The target was killer cell lectin-like receptor subfamily G member 1, isoform A, from Alligator mississippiensis.

Target sequence: MEEEVTYADLQIPPPAATAGQCQFCPAGWLWEAGSCFYFSTTKRTWEGSREDCTGRDAQLAAARPGVILANLQQVANTSVFYIGLKEDNPHSGWKFLDGSMLDRQWVKRKSSSYPVCGKLSGSGLSGGQCWESQRWICEQSAAVLQWGPGIVPPTLHRGSVTYVCAGPL

Starting minibinder: MIRLRSIRIEPINGGKKVNITVDYIDIKDGERIPRRMDIPDLEASEFTTKDALDKLIALIEEENR

Nothing was measured in the lab: every structure was predicted, and each effect was judged from the computed interface.

The first variant changed the binder's Ile33 to Glu and Lys50 to Glu, which was expected to help. Position 33, on the third strand, had no lasting contact with the target either way, and loop residue 50 lay against target His157 with either charge. The contacts did not explain the gain. Both glutamates entered the parent sequence, the best design so far, on which each new variant was built.

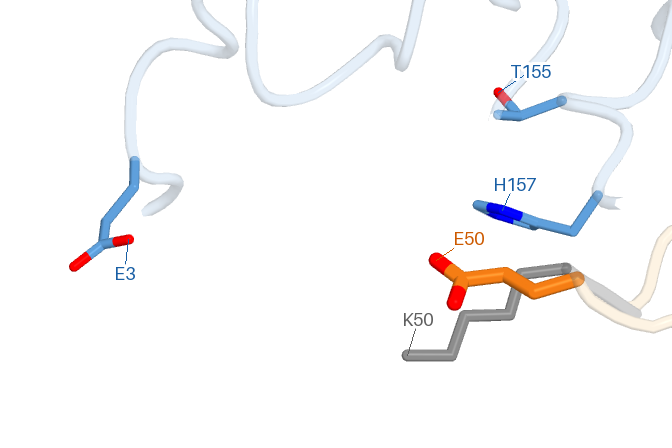
Lys50 to Glu, with the old side chain in gray, the new one in orange, and target Glu3, Thr155 and His157 in blue. These views use one predicted model apiece and draw its polar contacts as dashes; the text follows the consensus of the predictions, so the two can differ.

Val18 to Asn with Asp54 to Glu was expected to hurt badly. Residue 18, on the second strand, only grazed target Ile151 before and after. On the helix, Glu54 kept the hydrogen bond to the backbone of target Gly159 but no longer rested on Arg158, perhaps because it was too long. Binder Ile2 and Ile9 also lost touch with target Arg158 and Pro154, respectively.

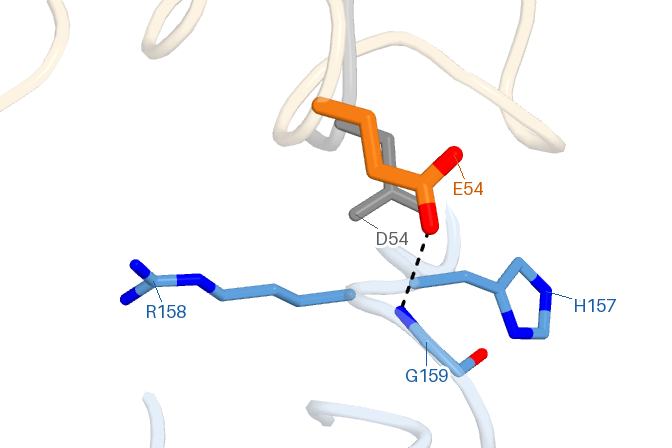
Asp54 to Glu beside target His157, Arg158 and Gly159.

Shortening Ile9 to Val and Leu53 to Val was expected to hurt a great deal. On the first strand, Val9 kept its backbone hydrogen bonds but fell short of target Pro154. On the helix, Val53 still met target Leu156, His157 and Arg158 and added a backbone bond to His157, but lost Tyr163. Binder Ile2 and Ile57 both let go of target Arg158. The smaller side chains probably left the hydrophobic surface underfilled.

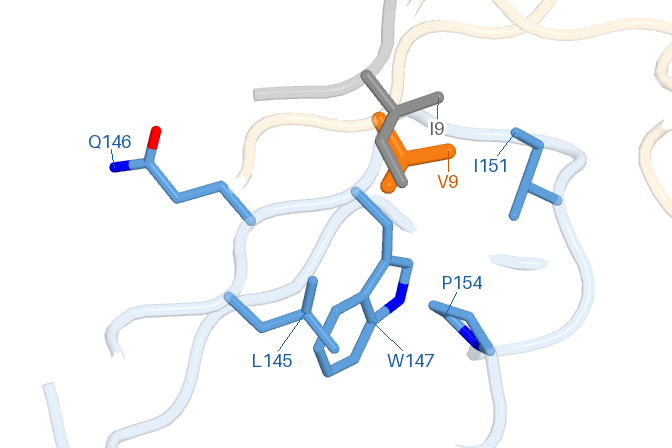
Ile9 to Val among target Leu145, Trp147, Ile151 and Pro154.

Ala52 to Thr, made alone, was expected to help and joined the parent sequence. The alanine on the helix had made no stable target contact, whereas threonine just reached target Leu156. That light touch may have contributed, although binder Phe47 came away from target Pro154.

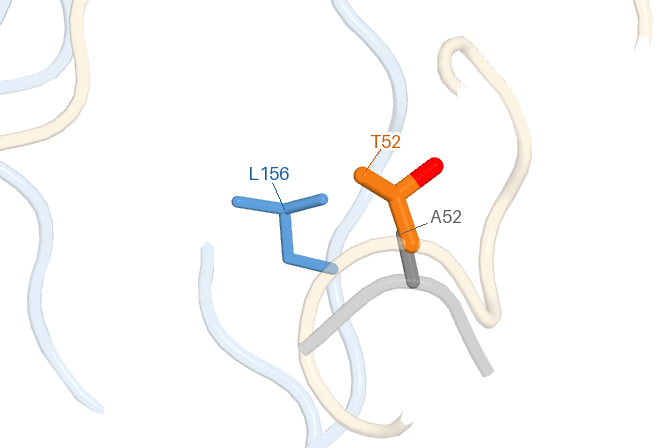
Ala52 to Thr near target Leu156.

The next variant combined Leu4 to Val, Ser6 to Asn, Thr48 to Glu and Leu53 to Lys, and was expected to hurt severely. The binder could no longer be placed reliably. In the parent sequence, Leu4 had brushed target Ala143, Ser6 lay on Val144, Thr48 on Ile151, and Leu53 sat among Leu156, His157, Arg158 and Tyr163. A lysine in that partly hydrophobic site, beside an arginine, was a plausible culprit, though not tested alone.

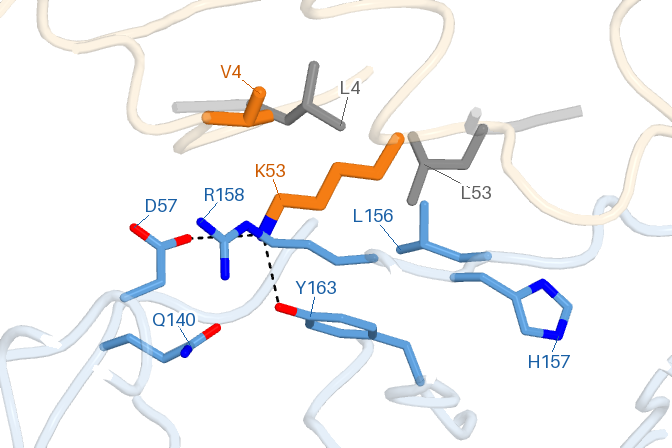
Leu53 to Lys and Leu4 to Val, with target Asp57, Leu156, His157, Arg158 and Tyr163.

Arg5 to Ser and Ile7 to Met were together expected to hurt greatly. Both first-strand positions kept their backbone hydrogen bonds, residue 5 to target Val144 and residue 7 to Val144 and Gln146, and methionine still touched target Leu145. The contacts gave no explanation, although losing a beta-branched residue can make a strand less stable.

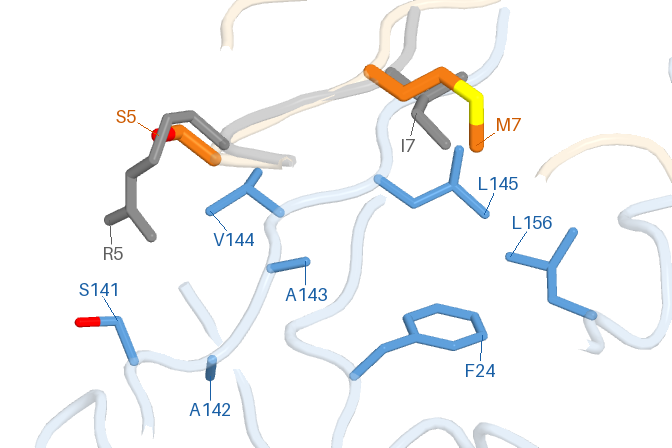
Ile7 to Met and Arg5 to Ser, with target Phe24, Val144, Leu145 and Leu156.

Changing Pro11 to Glu and Leu53 to Ala was expected to hurt badly, and left no trustworthy model of the complex. Pro11 had nestled against target Gly148, Pro149 and Ile151, a nonpolar patch that seemed ill suited to a charge. Alanine would presumably also leave much of the leucine's site empty.

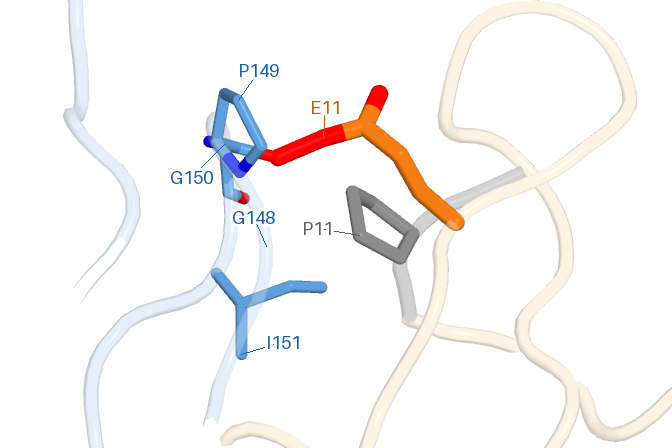
Pro11 to Glu at the target loop from Gly148 to Ile151.

Met1 to Ile, Ile2 to Ala, Arg3 to Ser and Arg8 to Ala came as a set that was expected to hurt severely. The binder's position became uncertain. Previously, Met1 had grazed target Asp57, Arg3 had formed a salt bridge with it, Ile2 had bonded through its backbone to target Arg158, and Arg8 had hydrogen-bonded to target Gln146. Removing the arginines may have loosened this strand, but no substitution could be singled out.

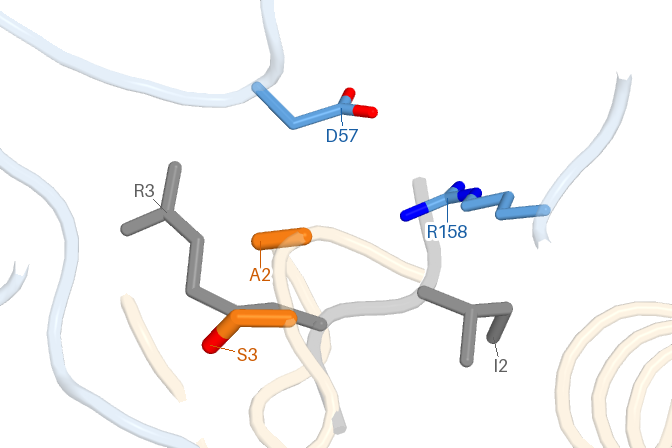
Ile2 to Ala and Arg3 to Ser near target Asp57 and Arg158.

The pairing of Ile7 to Thr with Thr49 to Val was expected to hurt greatly, and no dependable binding mode emerged. Thr49 had only skimmed target Pro154, Thr155 and Leu156, while Ile7 had leaned on Leu145. Threonine keeps the branching but is smaller and polar, probably a poor match for that leucine.

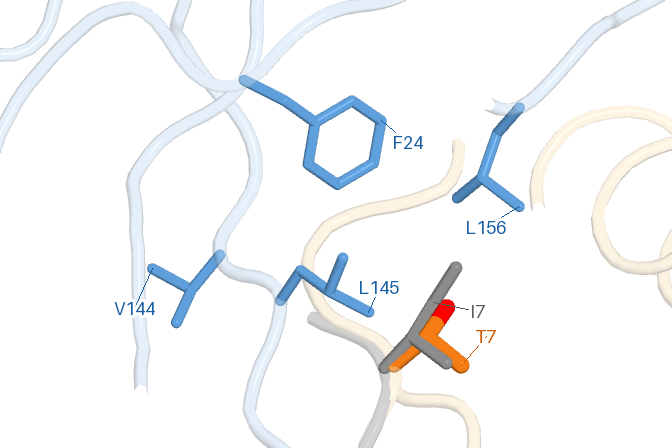
Ile7 to Thr, overlaid on the parent's pose, with target Phe24, Val144, Leu145 and Leu156.

On its own, Ser6 to Pro was expected to hurt severely. The serine had rested on target Val144, between binder residues that paired with the target's backbone. Proline lacks an amide hydrogen and restricts the backbone, so it likely distorted the strand, which would explain why the binder found no convincing position.

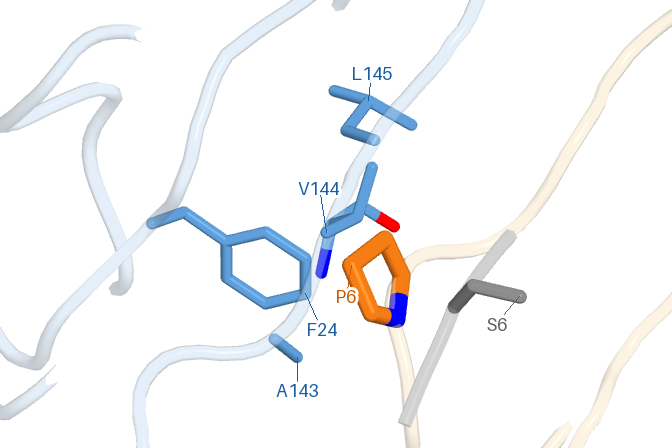
Ser6 to Pro, overlaid on the parent's pose, beside target Ala143, Val144 and Leu145.

Ile7 to Thr returned alongside Pro11 to Trp, a combination expected to hurt badly. The complex was too uncertain to read new contacts from. Tryptophan may have crowded the target loop around Pro149, where proline had fitted, but the threonine facing target Leu145 could equally have been responsible.

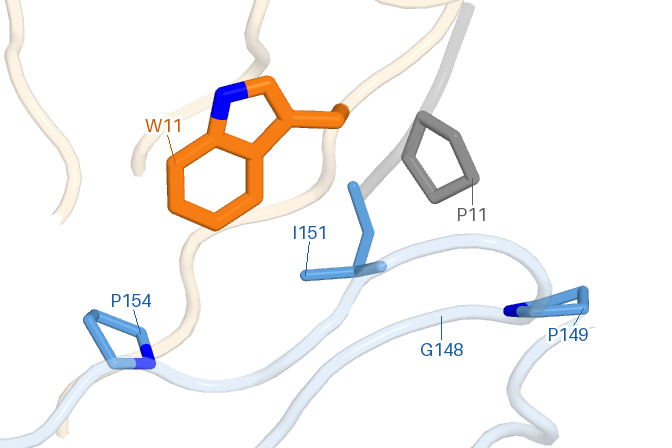
Pro11 to Trp, overlaid on the parent's pose, with target Gly148, Pro149, Ile151 and Pro154.

A variant carrying Arg3 to Lys, Ile7 to Asn, Asp54 to Thr and Ile57 to Gln was expected to hurt a great deal. It could not be docked with confidence. Polar amides replaced the isoleucines that had covered target Leu145 and Arg158, and the partners of target Asp57 and Gly159 changed too, so the damage may have been shared.

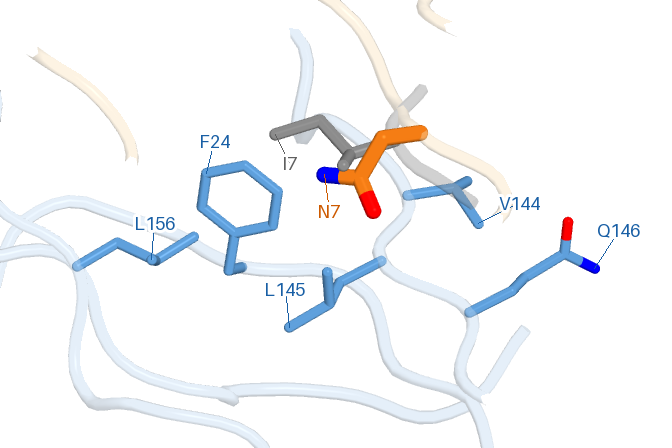
Ile7 to Asn, overlaid on the parent's pose, near target Phe24, Val144, Leu145 and Gln146.

Ile9 to Val, this time alone, was expected to hurt. Valine preserved the backbone bonds to target Gln146 and Gly148 and the contacts with Trp147 and Ile151, while binder Phe47 even gained target Ile151 and Pro154. No lost contact accounted for the result; perhaps isoleucine's extra carbon filled the site more snugly.

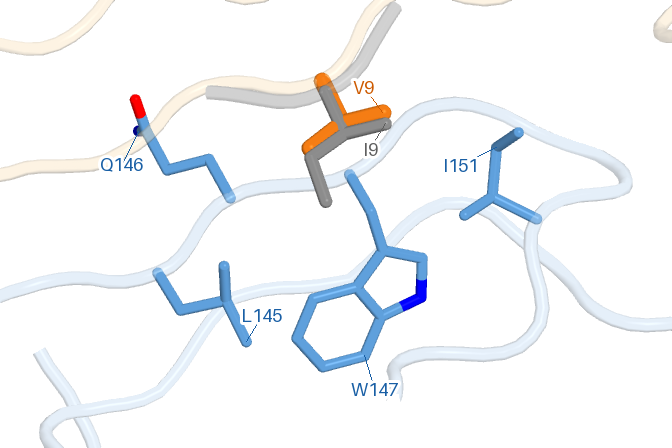
Ile9 to Val with target Leu145, Gln146, Trp147 and Ile151.

Introducing charges through Thr48 to Lys and Ile57 to Glu was expected to hurt. Glu57 stayed against target Arg158 and formed a salt bridge with it. However, Lys48 gave up the threonine's contact with target Ile151, and binder Glu50 lost a backbone bond to target His157. The new ion pair apparently did not make up the difference.

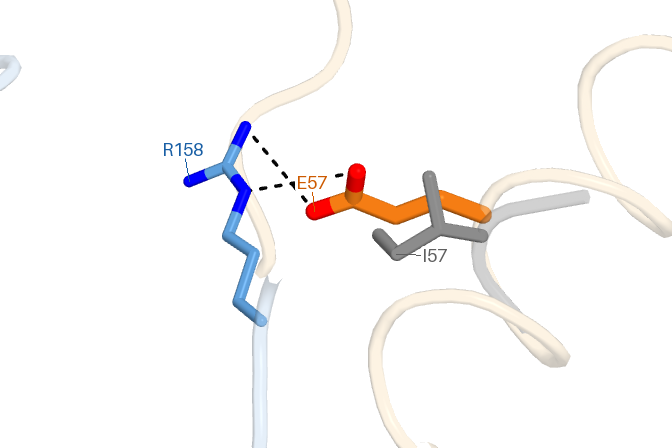
Ile57 to Glu beside target Arg158.

Ile7 to Val, Thr48 to Tyr, Leu53 to Gln and Asp54 to Thr were jointly expected to hurt severely. No reliable arrangement was predicted. The original residues had met target Leu145, Ile151, Tyr163 and Gly159, respectively, so strand, loop and helix may all have been disturbed at once.

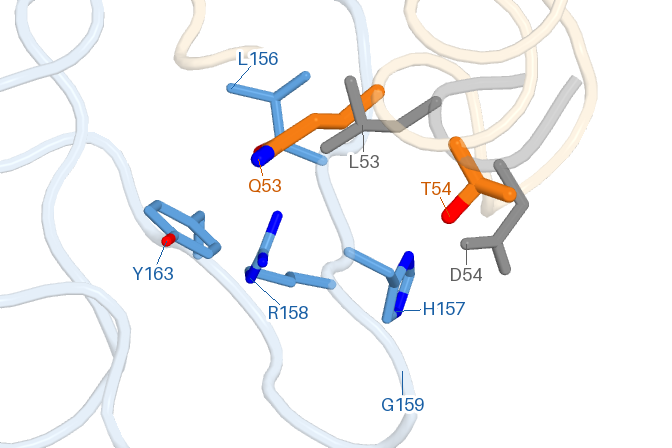
Leu53 to Gln and Asp54 to Thr, with target Leu156, His157, Arg158, Gly159 and Tyr163.

The single substitution of Asp54 to Ala was expected to hurt. Aspartate had lain against target Arg158 and hydrogen-bonded to the backbone of Gly159, whereas alanine merely brushed His157. Binder Ile2 lost its bond to target Arg158, and the backbone bond with target His157 shifted from Glu50 to Leu53. The carboxylate seemed to help position this part of the interface.

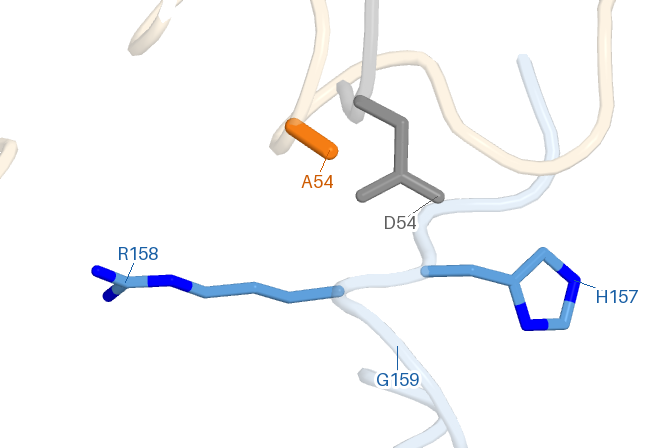
Asp54 to Ala near target His157, Arg158 and Gly159.

Together, Arg3 to Phe and Asp54 to Glu were expected to hurt. Phenylalanine lay against target Arg56 and Asp57 but could not form the salt bridge, and Glu54 made no lasting target contact. Binder Leu4 gained target Phe24 and Arg5 gained Gln140 and Ser141, while Ile2, Ser6 and Pro11 lost target Arg158, Val144 and Pro149, respectively. The strand appeared to have resettled less favorably.

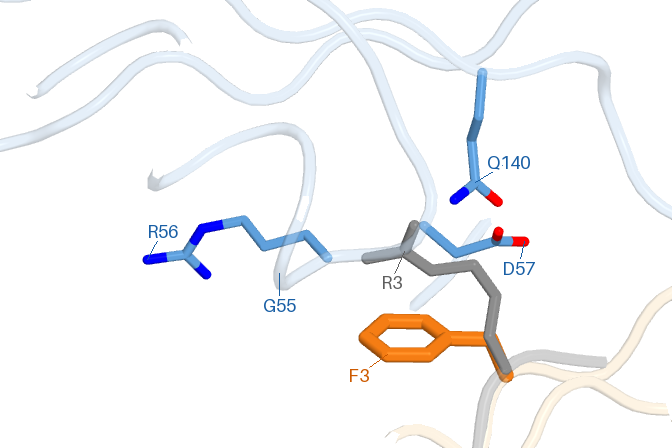
Arg3 to Phe, with the parent overlaid on the new pose, near target Gly55, Arg56, Asp57 and Gln140.

Ile25 to Thr, Pro34 to Gln, Phe47 to Tyr and Ile57 to Val were collectively expected to help, and all entered the parent sequence. Positions 25, 34 and 47 had no stable target contact before or after, and valine rested on target Arg158 as isoleucine had. The contacts did not reveal the source of the gain.

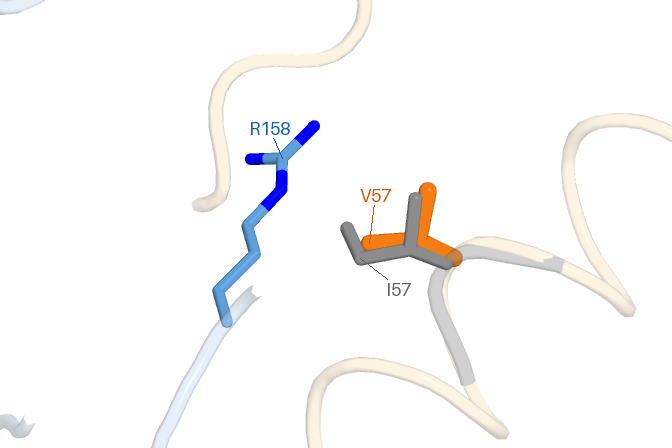
Ile57 to Val against target Arg158.

Reversing a charge, Arg3 to Glu, was expected to hurt. The salt bridge with target Asp57 disappeared, and glutamate only grazed target Ser141. Repulsion between the two acids may have added to the loss.

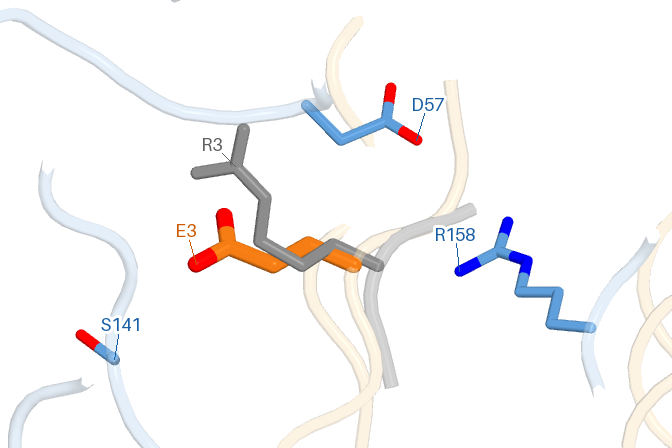
Arg3 to Glu with target Asp57, Ser141 and Arg158.

The best design carried Ile25 to Thr, Ile33 to Glu, Pro34 to Gln, Phe47 to Tyr, Lys50 to Glu, Ala52 to Thr and Ile57 to Val. Its interface was modelled with confidence and predicted to be far better than the starting one.

Final minibinder: MIRLRSIRIEPINGGKKVNITVDYTDIKDGEREQRRMDIPDLEASEYTTEDTLDKLVALIEEENR

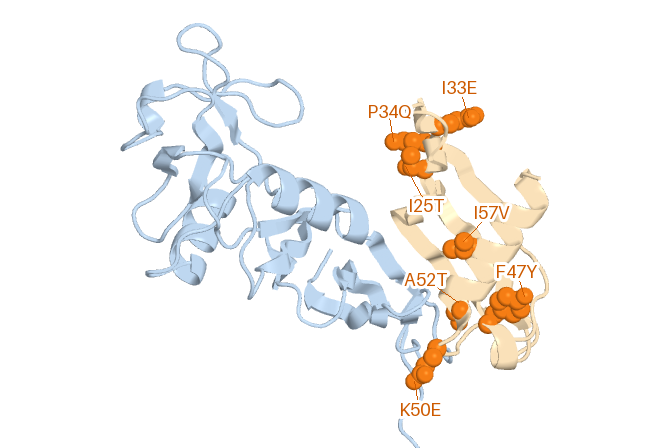
The final complex, with the target in pale blue, the binder in pale orange, and side chains that differ from the start as orange spheres.

For this target, the predictions favored a binder strand paired through residues 5, 7 and 9 with the backbone of target Val144, Gln146 and Gly148. Along it, they preferred Ile7 against target Leu145, Ile9 against Trp147 and Ile151, Pro11 at the Pro149 loop, and a positive Arg3 facing Asp57. Elsewhere in the binder, they favored Thr48 on target Ile151, Thr52 near Leu156, a hydrophobic Leu53 reaching Tyr163, a short acidic Asp54 bonding to Gly159, and a branched nonpolar residue 57 over Arg158. The preferences at 7, 11, 48, 53 and 57 rested on combined substitutions and were less certain. The predictions argued against proline at 6, an acid at 3, shortening 9 or 54, and smaller or polar side chains at 7 and 53. The expected gains came from variants that preserved this core and changed residues at its edge or away from the target.